# Varying a nanobody against a Pirellulales carboxypeptidase regulatory-like domain-containing protein

Target sequence: MFAYQLRSSLLLAILACCLLGCGDGRPTRVPISGKITVDGQPLKFGVIVFKPATGRASSGRLDADGRYVLSTYDRGDGAIAGDYTVTISGNEQLSETSHRWHAPKKYSDPTASGLTATVESPRDDLNFELTWDGGKPFVEKF

Starting nanobody, numbered sequentially along the chain: QVQLQESGGGLVQPGGSLRLSCAASGTDLSAYYVGWYRQAPGKERELVASIDFFEDIKYAESVEGRFTISRDNVKNTLYLQMNSLKPEDTAMYYCRDFYTNSWGQGTQVTVSS

In silico complex, binder last:
């Protein structure tokens, strides 16, 4: 069955169609989604950010399957075409003053993440495979 | 590296006003989830106000109607306008970037009669 492929494609097509035809006065967004893993396991907590050299960033929250959908101006509208530095903050808030990191913190630092992306056309497979490099999830208090 | 620096705290009488600022570098506050926390002596740090990527704003019940969060994307600065201040608002106030889980050093607000 094409359910997952069809649902992703339909969602991307619907978002692209609405944004292109609605004339909201903002730059055109290209629908973007994907999956994030850490050592092969879905990253189920946190946020991914696509940061351009200039202009507005795009972001997406990770869901229970480790998937994200980018938003720039409206939920799920994608990203403006271009090149991006990518950061992934794989944290889960446990209390007002503590977090569990489900991915290395380096991926949340734009100067250390080492992740990039180019947005040109709609994609539902813009995936990132992260690694602990021998580390493990930990709790940070502050 | 993300750096956040709060300013604008001070001593004020009950009923007075203060405007806190959080200047950011290494991040674009206008496009991210950011907020203000406070911590009174001997108490846990608590959320005061936040503004997310979509401009959705949340306030703690104790400050709603009195405090206003805003941000200026030209100056890359987050603000907290605090009106009708009460002694229970006395605390160290912190700026936070939720995406990188970064905090500033804090600015003291003291409301005393």
């Amino acid at each position: 069955m094409f359910a997952y492929q069809l649902r992703s494609s339909l969602l991307l097509a619907i978002l692209a169609c609405c944004l292109l035809g609605c004339g909201d006065g903002r730059p055109t967004r290209v629908p973007i989604s994907g999956k994030i893993t850490v050592d092969g396991q879905p990253l189920k907590f946190g946020v991914i950010v696509f940061k351009p050299a200039t202009g507005r960033a795009s972001s997406g929250r990770l869901d229970a399957d480790g998937r994200y959908v980018l938003s720039t101006y409206d939920r799920g509208d994608g990203a403006i075409a271009g090149d991006y530095t990518v950061t992934i903050s794989g944290n889960e808030q446990l209390s007002e003053t503590s977090h569990r990191w489900h991915a290395p913190k380096k991926y949340s630092d734009p100067t250390a993440s080492g992740l990039t992306a180019t947005v040109e056309s709609p994609r539902d497979d813009l995936n990132f495979e992260l690694t602990w490099d021998g580390g493990k999830p930990f709790v940070e208090k502050f | 590296q993300v750096q956040l620096q709060e300013s604008g705290g001070g001593l004020v009488q009950p009923g007075g006003s203060l405007r806190l600022s959080c200047a950011a570098s290494g991040t674009d506050l206008s496009a991210y989830y950011v907020g203000w926390y406070r911590q009174a002596p001997g108490k846990e740090r608590e959320l005061v106000a936040s503004i997310d990527f979509f401009e959705d704003i949340k306030y703690a019940e104790s400050v709603e109607g009195r405090f206003t969060i805003s941000r200026d994307n030209v100056k890359n600065t987050l603000y907290l306008q605090m009106n009708s201040l009460k002694p229970e608002d006395t605390a160290m106030y912190y700026c936070r970037d939720f995406y990188t889980n970064s905090w500033g050093q804090g600015t003291q607000v003291t409301v005393s009669s």

All structures and binding effects described here were computed, and confirming them would take experiments.

## CDR2 and CDR3

The first variant changed the nanobody's phenylalanine 53 to serine, and with serine present, its hold on the target was predicted to loosen. Phe53, in CDR2, had rested against the target's Arg56, Ala57, Ser71 and Thr72. Ser53 could not be placed reliably, but so small a side chain probably left that surface uncovered.

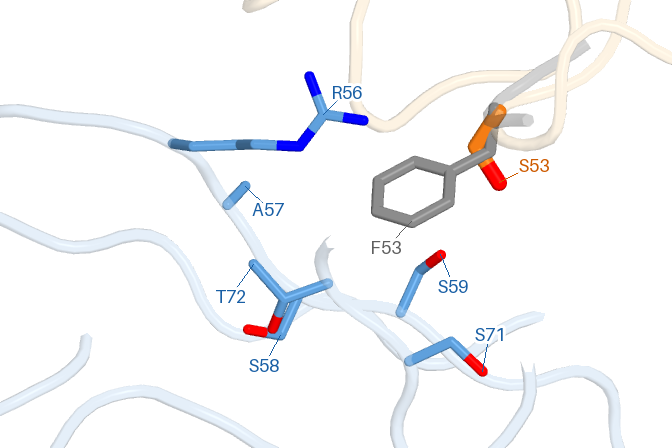
Phenylalanine 53 (gray) to serine (orange), with the target's Arg56, Ala57, Ser71 and Thr72 among the residues in blue. In every panel, a dashed line is a polar contact in that particular model; only those that persist from model to model count as bonds in the text.

When a change of isoleucine 57 to threonine was introduced into CDR2, predicted binding improved. Neither side chain made a steady contact with the target, so direct contacts did not explain the gain. The Thr57 variant became the current lead.

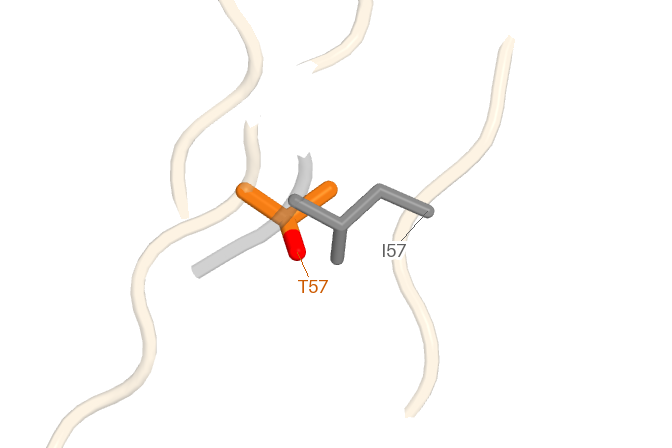
Isoleucine 57 to threonine, with no target residue near enough to draw.

With tyrosine 99 to lysine in CDR3, the nanobody was predicted to underperform the current lead. Tyr99 had lain against the target's Val47, Val49, Thr87, Ser89 and Ser108, forming hydrogen bonds with Thr87, Ile88 and Ser89. Lys99 kept the valine contacts and made a backbone hydrogen bond to the target's Asn91, but lost the rest. A flexible chain apparently covered this site less well than a flat ring.

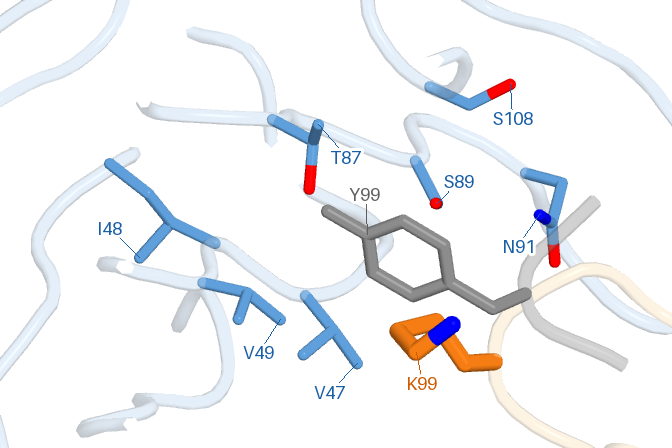
Tyrosine 99 to lysine, near the target's Val47, Val49, Thr87, Ser89 and Asn91.

Set against the current lead, a tyrosine 99 to arginine variant was expected to bind far more weakly. Arg99 only grazed the target's Val49, Thr87, Ser89, Asn91 and Ser108. In this background, it seemed unable to replace either the ring's packing or the hydrogen bonds, and Tyr99 stayed.

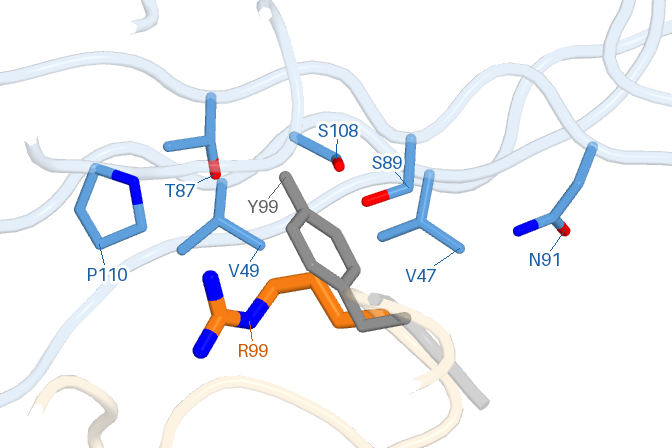
Tyrosine 99 to arginine, near the target's Val49, Thr87, Ser89, Asn91 and Ser108.

## The aromatic residues of CDR2 and CDR1

Once phenylalanine 53 was changed to glutamine, the modelled grip loosened greatly. In the current lead, Phe53 spanned the target's Arg56 through Ser59, along with Ser71 and Thr72. Gln53 gave up that packing for a backbone hydrogen bond to Arg56 and a hydrogen bond to Ser59. Such bonds must compete with water, and they probably could not repay the loss of a buried ring.

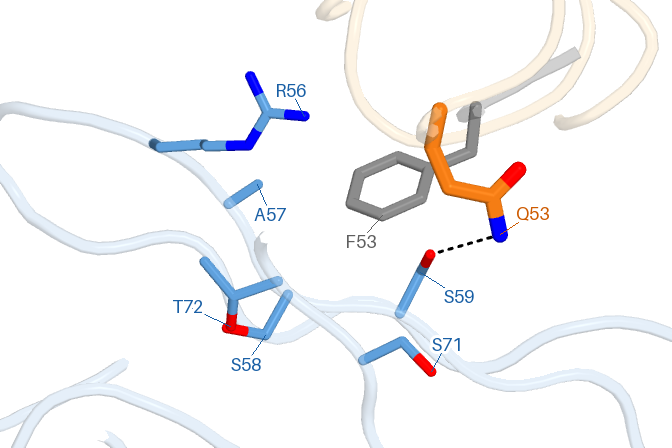
Phenylalanine 53 to glutamine, beside the target's Arg56 through Ser59, Ser71 and Thr72.

When tyrosine 32 to asparagine and phenylalanine 53 to methionine were introduced together, predicted binding fell sharply. In CDR1, Asn32 lost the tyrosine's contact with the target's Val49, while Met53 retained only the target's Ser71 and Thr72. The nanobody's Ser30 and Ala31 picked up contacts with the target's Arg56 and Ala57, respectively, but its Tyr99 lost hydrogen bonds to the target's Thr87. Neither change could be blamed individually.

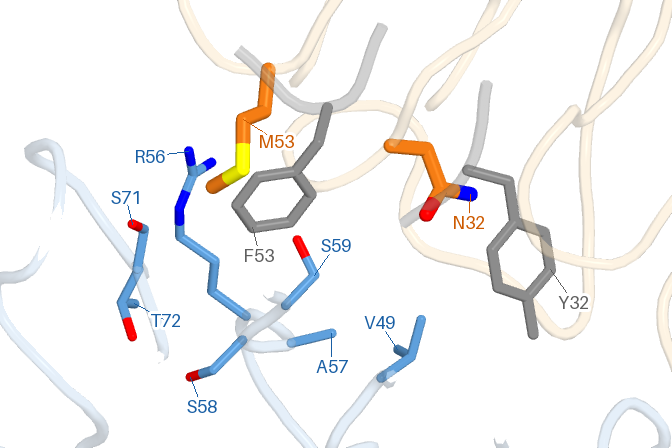
Tyrosine 32 to asparagine and phenylalanine 53 to methionine, with the target's Val49, Arg56, Ala57, Ser71 and Thr72.

With phenylalanine 53 to leucine in place, the nanobody fell far short of the current lead in the predictions. No dependable placement emerged for Leu53, so its contacts could not be compared. Leucine is hydrophobic but branched and smaller, which suggested that the site needed the ring's breadth and flatness too. Phe53 was retained.

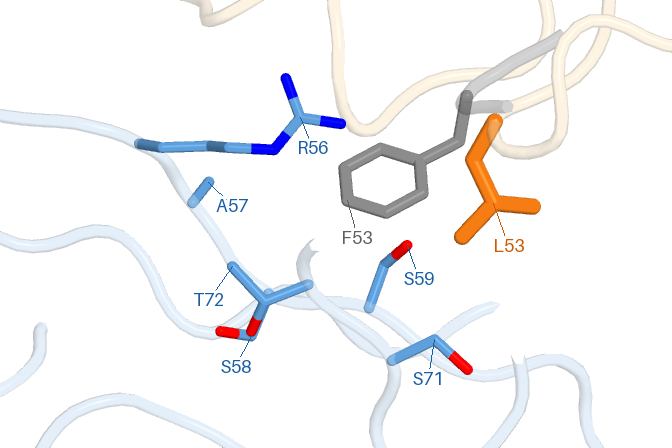
Phenylalanine 53 to leucine, beside the target's Arg56 through Ser59, Ser71 and Thr72.

## CDR3 on either side of position 99

Compared with the current lead, an arginine 96 to isoleucine variant was predicted to bind more weakly. Arg96 had hydrogen-bonded to the target's Gln93 and His99, which isoleucine's hydrocarbon side chain cannot do. Ile96 leaned on the target's Phe142 instead. New hydrogen bonds from the framework's Arg45 and Leu47 to the target's Phe142 and Glu96, respectively, apparently did not compensate.

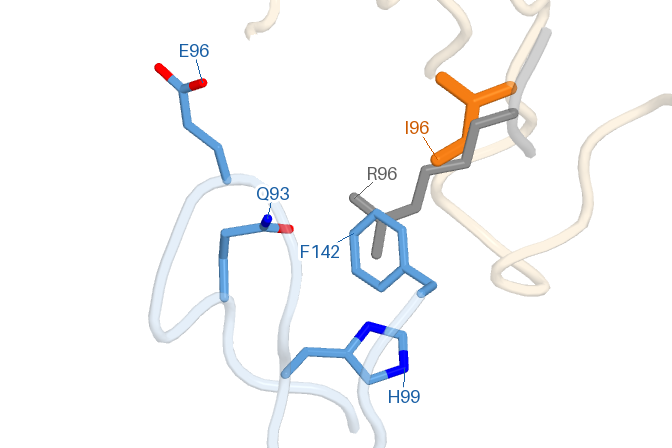
Arginine 96 to isoleucine, near the target's Gln93, Glu96, His99 and Phe142.

With arginine 96 changed to tyrosine, the computed hold slackened considerably. Tyr96 also exchanged the arginine's hydrogen bonds for packing against the target's Phe142. The nanobody's Asn101 gained contact with the target's Trp101 but lost its bond to His99, and Phe53 and Tyr99 each lost some contact. Arginine's long reach and hydrogen-bond donors seemed to matter more here than nonpolar bulk, so it stayed.

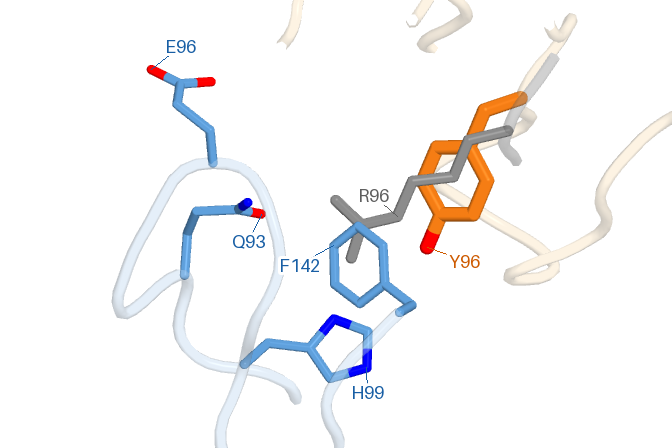
Arginine 96 to tyrosine, near the target's Gln93, Glu96, His99 and Phe142.

When threonine 100 was changed to leucine, predicted binding was greatly weakened. Thr100 had only brushed the target's Trp101 and Ser108. Leu100 pressed against Ser108, but the neighboring Tyr99 lost its hydrogen bonds to the target's Thr87. The larger side chain may have nudged CDR3 out of position, and it was not kept.

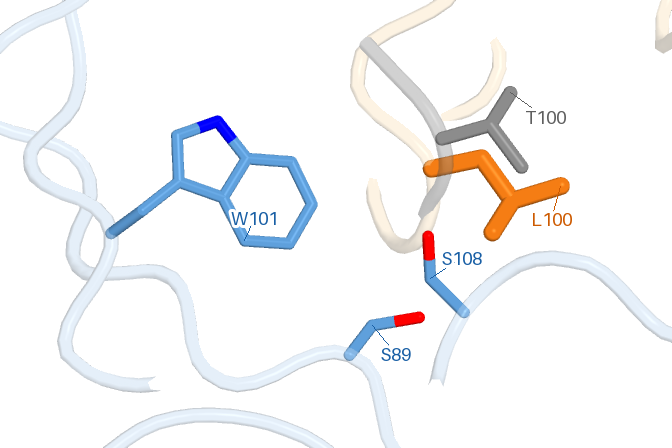
Threonine 100 to leucine, beside the target's Ser89, Trp101 and Ser108.

## CDR1 and CDR3 against the target's strands

With alanine 31 to aspartate and tyrosine 99 to arginine both in place, the nanobody was predicted to outperform the current lead. Ala31 had scarcely met the target, whereas Asp31 packed against its Val49 and formed a salt bridge with its Lys51. Arg99 now contacted the target's Val47 and hydrogen-bonded to Thr87, Ser89 and the Ser108 backbone.

Arg99 alone had fared badly in the same background, so Asp31 made the difference between those variants, perhaps by anchoring CDR1 through complementary charge. Asp31 was never tested alongside Tyr99, leaving open whether arginine added anything. Both changes entered the current lead.

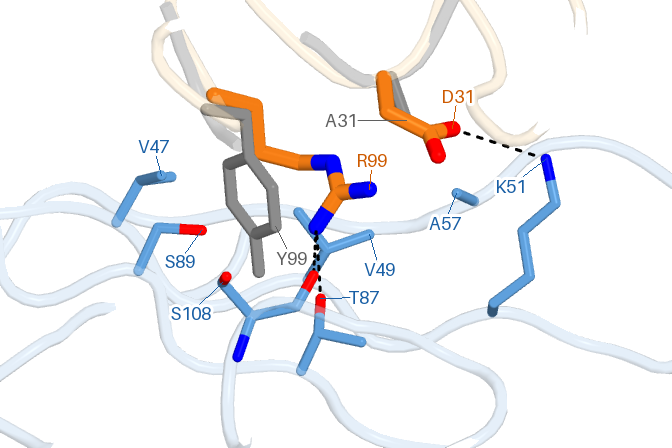
Alanine 31 to aspartate and tyrosine 99 to arginine, with the target's Val47, Val49, Lys51, Thr87, Ser89 and Ser108.

Measured against this lead by prediction, an arginine 99 to tryptophan variant bound much more weakly. Trp99 lost the arginine's hydrogen bonds and lay against the target's Val49, Lys51, Thr87 and Pro110. The whole nanobody shifted, gaining framework contacts but breaking the salt bridge between its Asp28 and the target's Lys51. The double ring was probably too large for the original fit.

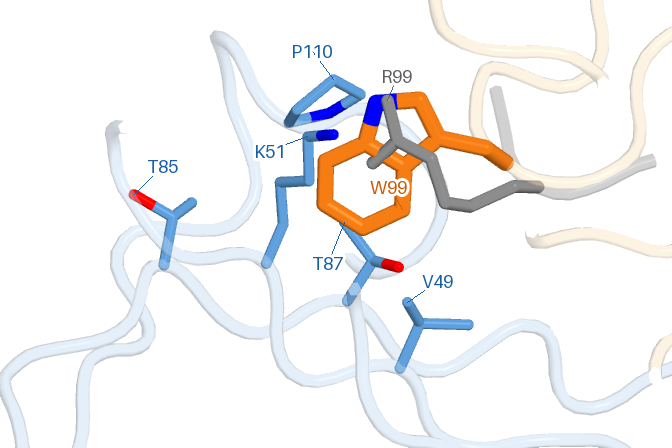
Arginine 99 to tryptophan, with the previous nanobody overlaid on the new pose, near the target's Val49, Lys51, Thr87 and Pro110.

Provided the change of arginine 99 to phenylalanine was present, the hold was expected to tighten. Phe99 covered the target's Val47, Val49, Thr87, Ser89 and Ser108, as tyrosine once had, and kept the backbone hydrogen bond to Ser89. Broader packing by a single ring seemed to outweigh the arginine's lost bonds to Thr87 and Ser108. Phe99 joined the current lead.

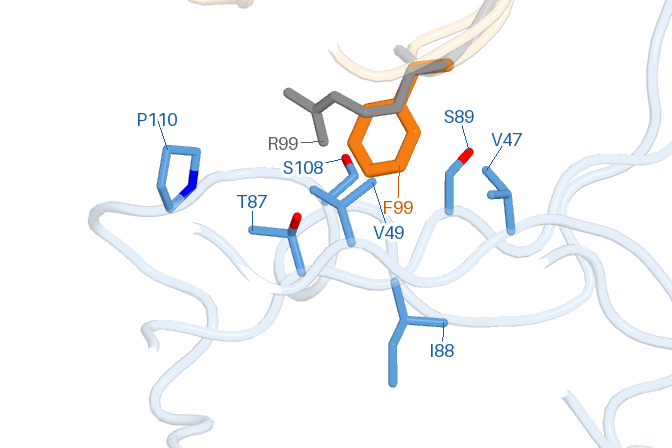
Arginine 99 to phenylalanine, among the target's Val47, Val49, Thr87, Ser89 and Ser108.

When tyrosine 32 to leucine and phenylalanine 99 to methionine were introduced together, modelled binding dropped steeply. Tyr32 had touched the target's Val47 and hydrogen-bonded to its Arg61, while Leu32 made no lasting contact. Met99 kept only the Val47 contact and the backbone bond to the target's Ser89. Losing either ring could have been costly, and this variant could not separate the effects.

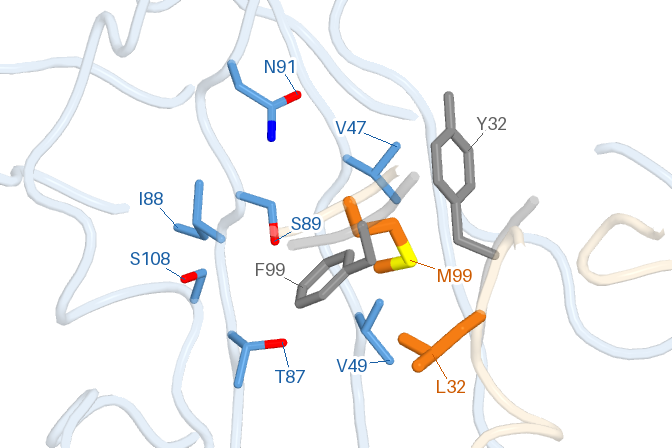
Tyrosine 32 to leucine and phenylalanine 99 to methionine, near the target's Val47, Val49, Thr87, Ser89 and Ser108.

## The CDR2 and CDR1 loops

With phenylalanine 53 to proline in place, the nanobody was predicted to trail the current lead by a wide margin. Phe53 had combined its broad packing with a backbone hydrogen bond to the target's Arg56. The position of Pro53 was uncertain, but proline lacks both an aromatic ring and a backbone NH, and it may also have distorted CDR2.

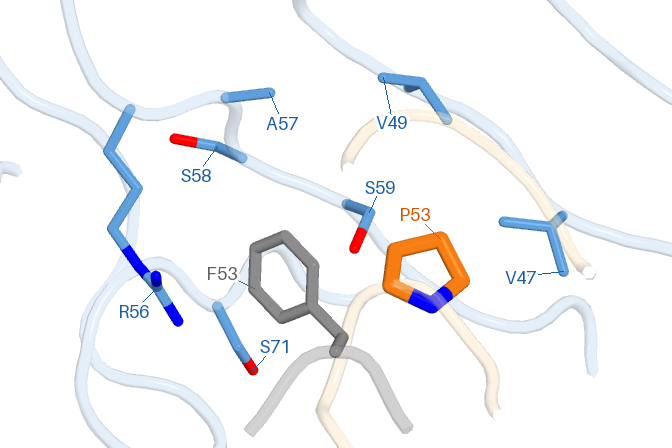
Phenylalanine 53 to proline, near the target's Arg56 through Ser59 and Ser71.

Relative to the current lead, a tyrosine 33 to lysine variant was predicted to bind more tightly. Neither residue at this CDR1 position contacted the target consistently. Nearby, the nanobody's Asp31 moved its packing from the target's Val49 to Lys51, and Tyr32 lost its contacts with the target's Val47 and Arg61. These shifts did not clearly explain the gain. Lys33 was carried forward.

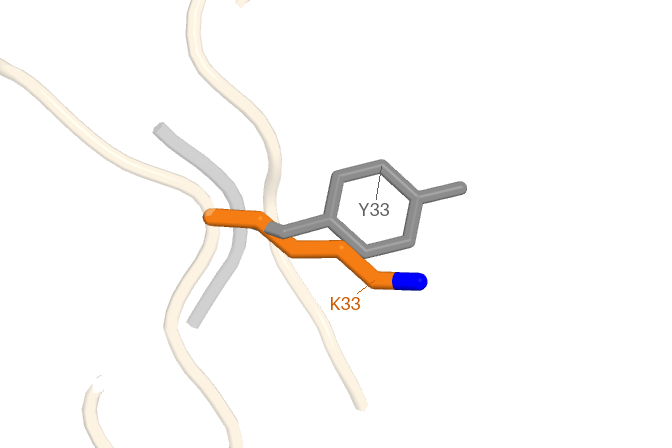
Tyrosine 33 to lysine, with no target residue near enough to draw.

## What the target wants from a binder

The best design combined alanine 31 to aspartate, tyrosine 33 to lysine, isoleucine 57 to threonine and tyrosine 99 to phenylalanine. It was predicted to bind far better than the starting nanobody, with a confidently modelled interface.

Final sequence: QVQLQESGGGLVQPGGSLRLSCAASGTDLSDYKVGWYRQAPGKERELVASIDFFEDTKYAESVEGRFTISRDNVKNTLYLQMNSLKPEDTAMYYCRDFFTNSWGQGTQVTVSS

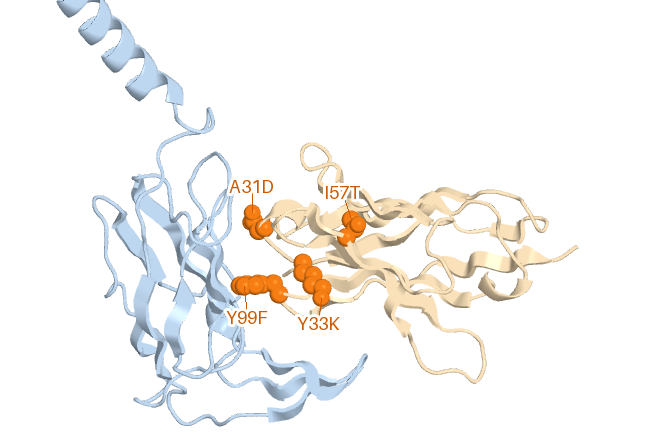
The whole final complex, with the target in pale blue, the nanobody in pale orange and the changed side chains as orange spheres.

The predictions favored phenylalanine at nanobody position 53, against the target's Arg56 through Ser59 and Thr72, and every replacement tried there fared worse. They also favored a single aromatic ring at position 99, over the target's Val47, Val49, Thr87 and Ser89. Phenylalanine and tyrosine both covered that site but were never compared directly, and arginine was tolerated only alongside Asp31.

Around these rings, the models favored acidic side chains at nanobody positions 28 and 31, facing the target's Lys51, and arginine at 96, reaching its Gln93. Thr57 and Lys33 helped without steady contacts of their own. The final interface also paired the nanobody's Tyr37 with the target's Glu96, Phe54 and Asp56 with Arg75, and Asn101 and Trp103 with Phe142, although none of these was varied.

The predictions argued against lysine or tryptophan at position 99, isoleucine or tyrosine at 96, and leucine at 100. Keeping Tyr32 also looked prudent, though it was only replaced in combination with other changes.